# Side-chain variants of a minibinder against TagF

TagF is a protein associated with the type VI secretion system, here from Vibrionaceae. The site on it combines nonpolar side chains, exposed backbone and an acidic loop.

Target sequence: MVSRNGAFFMSSDTIATGVGYFGKVPQRGDFIQDQLPTDFATNWSEWLQAGLAVSREQLEESWSDYYMTSPIWHFALSPHVCGERAMIGSLMPSIDSVGRKFYFSIAVAVQHPPILYWENRSWSEQAESHILNVLDDEIDLAEWVIESQQASWYQSIGHDSSPLQVINESHEHSIIVNPVDVNQLLHHAYQQRYGRYCLWWTNGSEHVPECSLVTRGLPLVSQFSALLDGRWKKWGW

Starting 80-residue binder: MKALQRKQIKVLLRLAQAADDGDYGKAFRQFRFLYHLNRRLIWMVSDAGDDSDDIQEAKAFIEAIAEELRIYQAIRRRNE

The predicted pose of the binder on its target:
């Protein structure tokens, strides 16, 4: 019996059934990955590897202390930021079974604007609980993988939105017909200001206060250290 | 909340043992896990909004765990 079910392949009309993952976990000696769009996984991995490498150079002997206490970040990415699909998920500092440090991420492709997933961000509490469990020495990683495949806590979000009807747009004004809610206006404003914008948020850590970020695409590799130490201006934010 | 605190004690004991063994990889894993569990307990206490006996106990527990984490960091810096 040939199985192609682990493959993926999705058109925008096909609903993904679970949460994907990528990175290092304590119970494995190398990267683990499944259920992510290939283009997202490739670009995300490259960004993380470069960001961590540069952060080690920037933070030198302080790097380990900042990494050790750095926060879990939640994210919502516009389409065409990191692969073709819009993505939501969580990013956590992690380590493998032989002590090599690298992030662990969970993510899923979604259909709605990032601001909707931020406004309805209770899903990130479930995501945080789920991702954190891979650090537990007692976790049955095979069962954790099954839970990821079955996860649906994000699917009830943001199912209603007609596009905004913009009559006229300039640097001085927008004329918008019949806006139905604030996140449509905010989505429009963020697209105008940031283009393919991303939202990031965290409950904070020792060095990074609880905050939300809006960025133009992924942060630059040279800006990555701010996600560890919270020194925004120092790292070009 | 009580289940989370019990888990934190178990993880703290693993951290202490790994530190005594000089197993820095294992200690790092236990530190990260304990750190985040304590952050979650902080959030739960803040969200509760009241000062019941269980909340007061949780606040003291949070501080005790934070102190243990600080002690581990100091030991780690000295050993690196």

The binder's second helix lies across target Met68, Pro93, Ile95, Leu132 and Leu135. Its first helix faces the target's acidic loop, Asp136 to Glu138, and its third reaches target Asp65. All structures and outcomes here come from computation, not from experiment. Each variant is compared with the baseline, the best design so far.

## Phe33His

Phe33His, in the second helix, leaves predicted binding about the same. Histidine meets target Leu132, Leu135 and Asp136 just as phenylalanine does, suggesting that either ring can cover this partly polar patch. The baseline keeps Phe33.

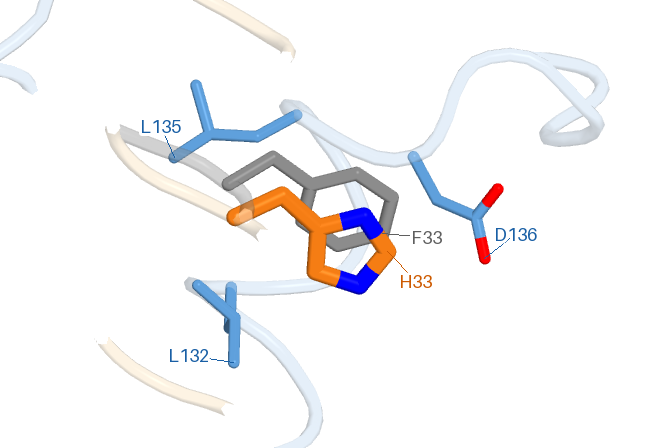
Phe33His, with the old side chain in gray, the new one in orange, and target Leu132, Leu135 and Asp136 in blue. The close-ups each come from a single predicted structure, whose polar contacts are dashed; the text follows the consensus of the predictions, so the two can differ.

## Phe28Lys

With Phe28Lys, predicted affinity holds steady. Phenylalanine, in the second helix, rests against target Tyr67, Met68, Ile95 and Lys101. Lysine retains the Met68 contact but brings a positive charge near Lys101. The contacts do not explain this tolerance, and Phe28 stays.

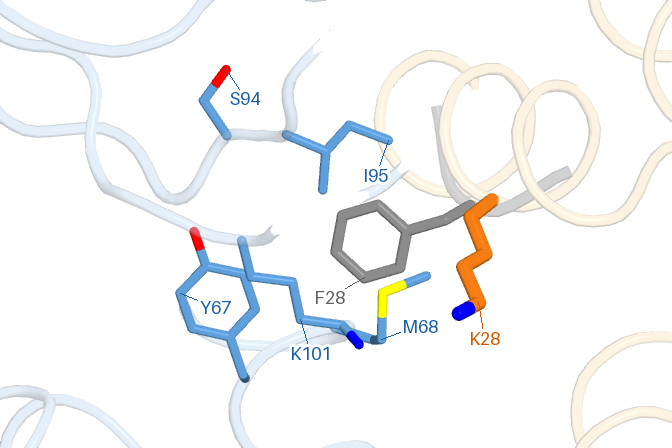
Phe28Lys beside target Tyr67, Met68, Ile95 and Lys101.

## Arg14Ala

The modelled interaction is essentially unchanged by Arg14Ala. Alanine gives up this first-helix position's salt bridges to target Asp136 and Glu138, which may be worth little because water competes for the charges. Arg14 is retained.

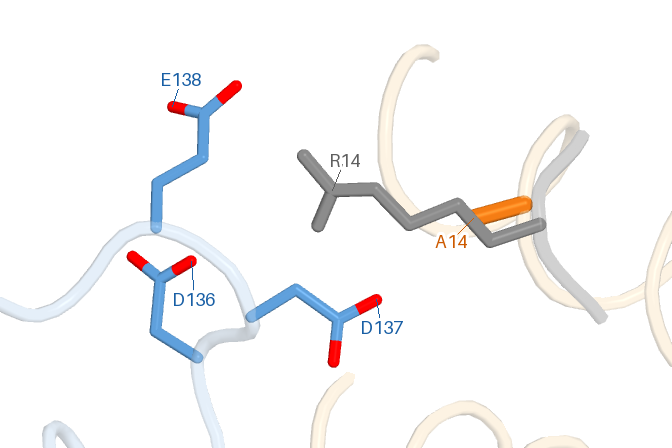
Arg14Ala opposite target Asp136, Asp137 and Glu138.

## Gly25Asn

Gly25Asn is predicted to boost binding. Glycine, early in the second helix, only grazes target Ile95, whereas asparagine hydrogen-bonds to the backbone of target Val98. Reaching this loop plausibly accounts for the gain, and Asn25 enters the baseline.

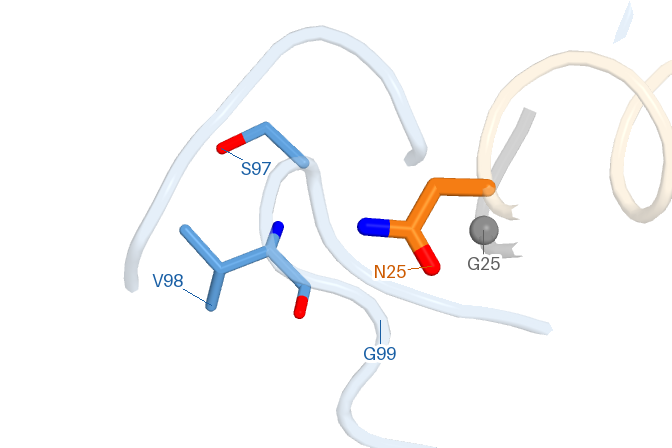
Gly25Asn near target Ser97, Val98 and Gly99.

## Trp43Asn

Trp43Asn makes no appreciable difference to predicted binding. Tryptophan, late in the second helix, touches target Asn203 and Glu210, while asparagine reaches only Asn203. The large ring seems dispensable, though the baseline keeps it.

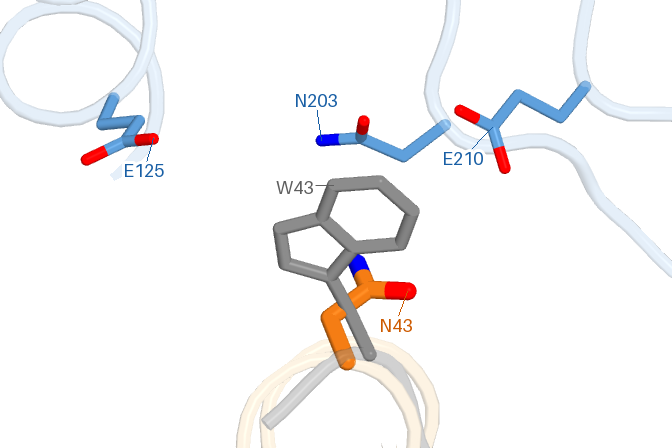
Trp43Asn with target Glu125, Asn203 and Glu210.

## Phe28Pro

Predicted affinity falls sharply with Phe28Pro. Phenylalanine contacts target Met68, Ile95 and Lys101, but the proline variant cannot be placed reliably on the target. Since lysine is tolerated here, the likely problem is the backbone: proline lacks the amide hydrogen that a helix needs. Phe28 remains.

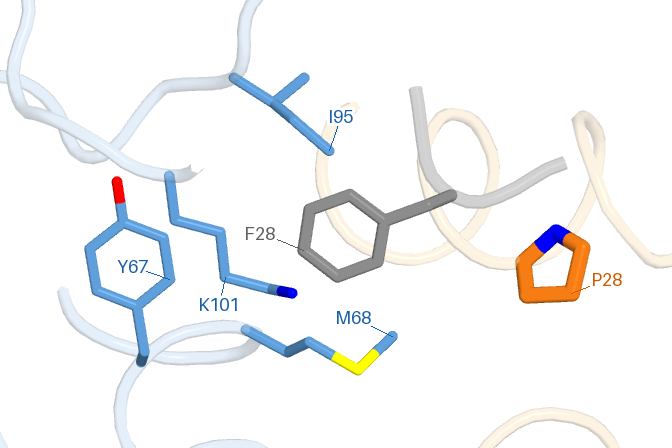
Phe28Pro laid onto the baseline's pose, with target Tyr67, Met68, Ile95 and Lys101.

## Arg40Thr/Arg76Lys

Together, Arg40Thr/Arg76Lys make the modelled interaction weaker. In the second helix, threonine loses arginine's contact with target Ser129. In the third, lysine preserves the salt bridge to target Asp65 and the contact with Met68, adding a hydrogen bond to Ser64. Neither mutation is tested alone, so the cost cannot be assigned, and both are dropped.

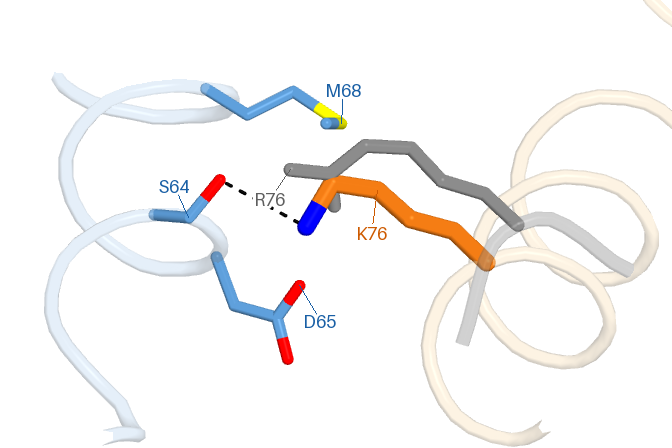
Arg76Lys beside target Ser64, Asp65 and Met68.

## Arg29Ala

Predicted binding is much stronger with Arg29Ala. This second-helix arginine touches target Pro26 and Ile95, and alanine keeps only Pro26. Meanwhile, binder Gln30 gains a hydrogen bond to the backbone of target Leu135 and a contact with Asp137. Removing bulk may let the helix settle more snugly. Ala29 is carried forward.

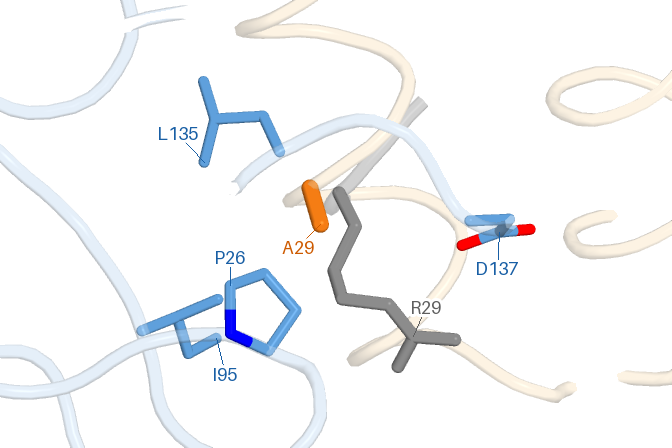
Arg29Ala among target Pro26, Ile95, Leu135 and Asp137.

## Lys26His/Arg40Leu

Lys26His/Arg40Leu, both in the second helix, are predicted to diminish binding greatly. Histidine replaces lysine's salt bridge to target Asp137 with a hydrogen bond, and leucine loses arginine's contact with target Ser129. Binder Arg32 gains contact with target Met68 as binder Tyr72 loses it. Shedding positive charge near an acidic surface may hurt, but the two effects cannot be separated. Neither mutation is kept.

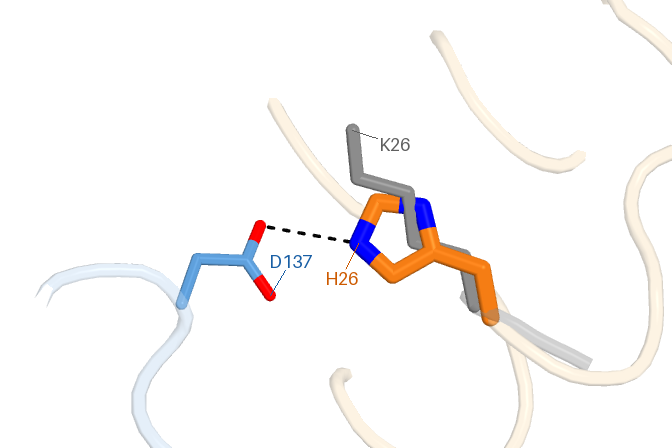
Lys26His next to target Asp137.

## Asn25Asp

Asn25Asp leaves predicted affinity about level. The two similarly shaped side chains both lie against target Gly99, and binder Leu37 picks up a contact with target Leu132. A negative charge appears acceptable here, but Asn25 stays.

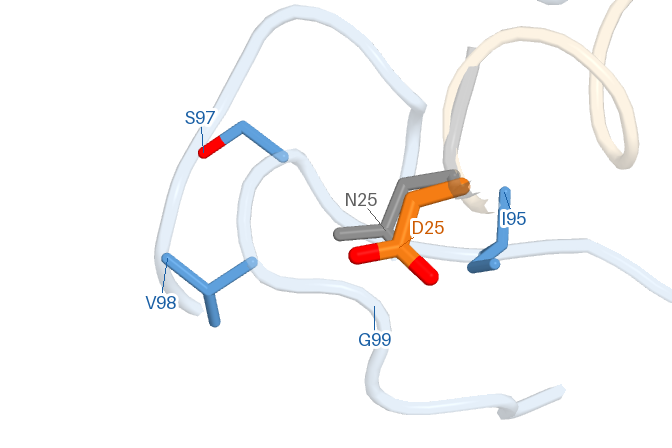
Asn25Asp near target Ile95, Ser97, Val98 and Gly99.

## Phe31Pro

With Phe31Pro, the modelled interaction gets far weaker. Phenylalanine covers target Met68 and Thr69, whereas the variant yields no trustworthy bound arrangement. Proline removes the ring and probably distorts the second helix, and either could be responsible. The baseline retains Phe31.

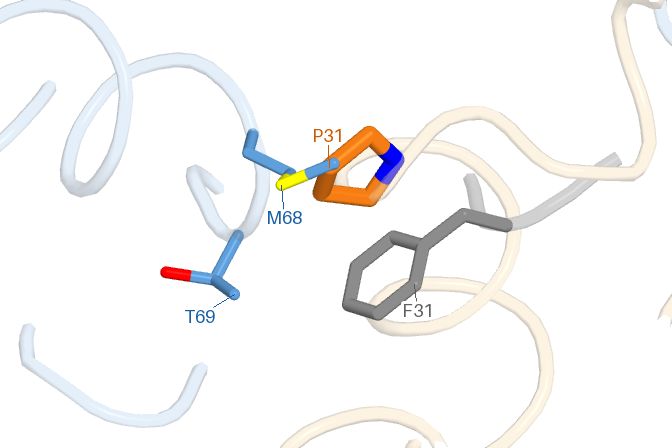
Phe31Pro superimposed on the baseline's pose, with target Met68 and Thr69.

## Asn25His

Predicted binding is much the same with Asn25His. Histidine keeps the contact with target Gly99, adds Val98, and hydrogen-bonds to the backbone of Ser97 and Gly99. Several polar side chains apparently serve this loop equally well, even when their contacts differ. Asn25 is kept.

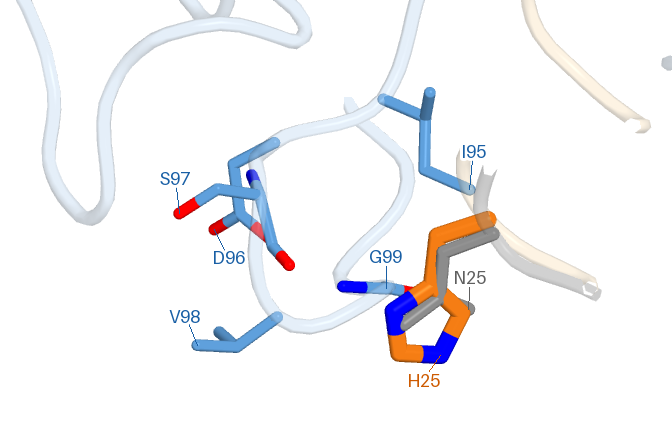
Asn25His along the target segment from Ile95 to Gly99.

## Phe28Arg

Phe28Arg makes predicted affinity fall steeply. Arginine still touches target Met68 and Ile95, but loses Tyr67 and puts a like charge near Lys101. Among other shifts, binder Arg39 loses its hydrogen bond to target Asn203, and binder Tyr72 leaves target Met68. Repulsion alone is an incomplete explanation, because lysine is tolerated in the starting design. Arginine's shape or the altered baseline may matter. Phe28 stays.

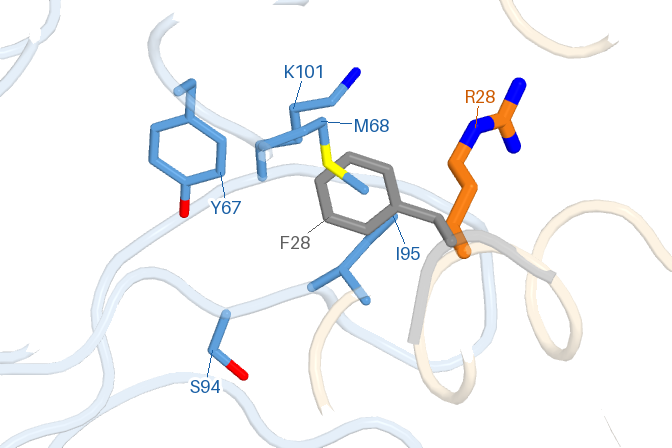
Phe28Arg among target Tyr67, Met68, Ile95 and Lys101.

## His36Trp

His36Trp is predicted to diminish binding. Both rings reach from the second helix to target Pro71, Ile72 and Leu132, so the contacts give no clear reason, although tryptophan may crowd the space. The mutation is set aside.

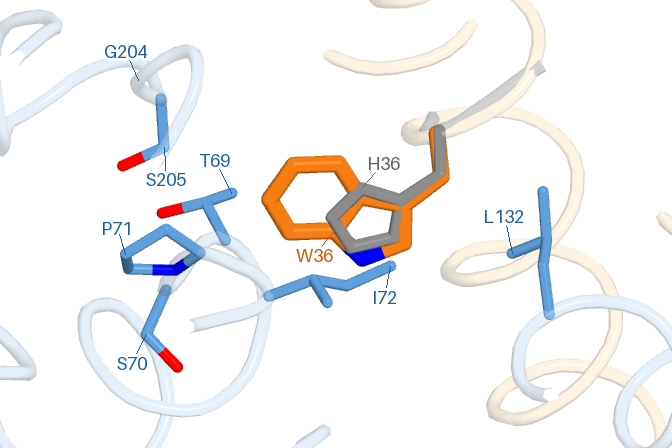
His36Trp facing target Pro71, Ile72 and Leu132.

## Leu13Arg/His36Asn

Predicted affinity rises with Leu13Arg/His36Asn. Binder position 13, in the first helix, has no persistent target contact before or after. Asn36 keeps target Ile72 and Leu132 but loses Pro71, and binder Arg32 loses a hydrogen bond to target Tyr67. These losses do not explain the gain, and neither mutation can be credited alone. Both join the baseline.

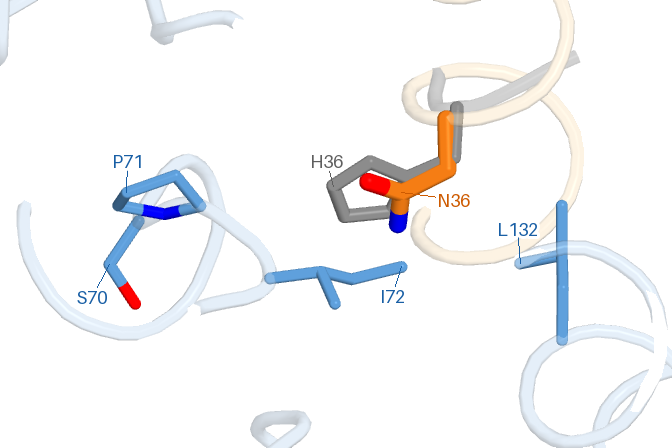
His36Asn beside target Ser70, Pro71, Ile72 and Leu132.

## Ala29Arg

With the reversion Ala29Arg, predicted binding is weaker. Arginine adds a contact with target Ile95 and a salt bridge to Asp137, yet binder Gln30 loses its hold on target Leu135 and Asp137. This mirrors Arg29Ala and suggests that the neighbouring residue's fit outweighs the added charge pair. Ala29 remains.

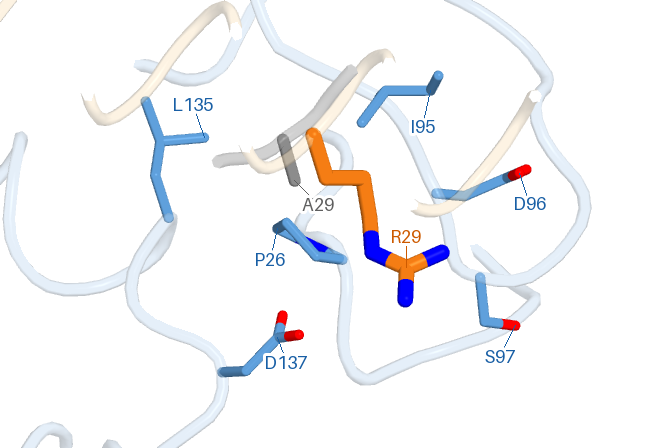
Ala29Arg with target Pro26, Ile95, Leu135 and Asp137.

## Arg32Leu

The modelled interaction gets stronger with Arg32Leu. Arginine, midway along the second helix, hydrogen-bonds to the backbone of target Met68, Ser70 and Pro93. Leucine forfeits those bonds but still nestles against Met68 and Pro93, adding Ser94 and Leu135. Elsewhere, binder Asn25 bonds to target Val98 and binder Lys26 pairs with target Asp137. This largely nonpolar patch probably accommodates a hydrocarbon more easily than a charge. Leu32 is adopted.

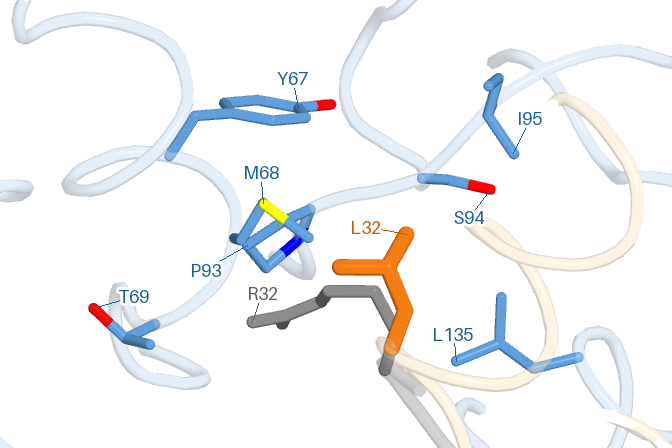
Arg32Leu among target Met68, Pro93, Ser94 and Leu135.

## Leu13Arg/Gly25Asn/Arg29Ala/Arg32Leu/His36Asn

The best design overall carries these five mutations. Its complex is modelled with confidence, and its predicted binding is much stronger than that of the starting design.

Final sequence: MKALQRKQIKVLRRLAQAADDGDYNKAFAQFLFLYNLNRRLIWMVSDAGDDSDDIQEAKAFIEAIAEELRIYQAIRRRNE

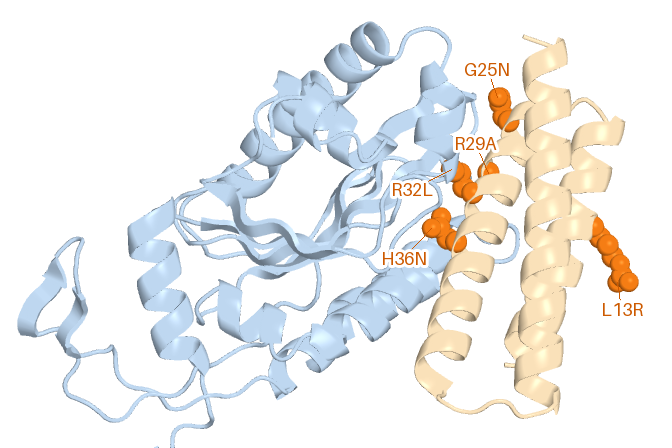
The final complex, with the target in pale blue, the binder in pale orange, and side chains that differ from the start as orange spheres.

## What TagF wants from a binder

The predictions favor an unbroken second helix with a nonpolar centre: binder Phe28, Phe31 and Leu32 around target Met68, and a ring at position 33 against target Leu132 and Leu135. They also favor a small residue at binder position 29 and a polar one at 25, where asparagine, aspartate and histidine perform alike. Asn36 is favored in combination with Arg13.

At the edges, binder Arg14 and Trp43 appear replaceable, while Lys26, Arg40 and Arg76 are prudent to keep, though the evidence comes only from paired mutations. The predictions argue against proline at positions 28 and 31, arginine at 28 and 29, and tryptophan at 36.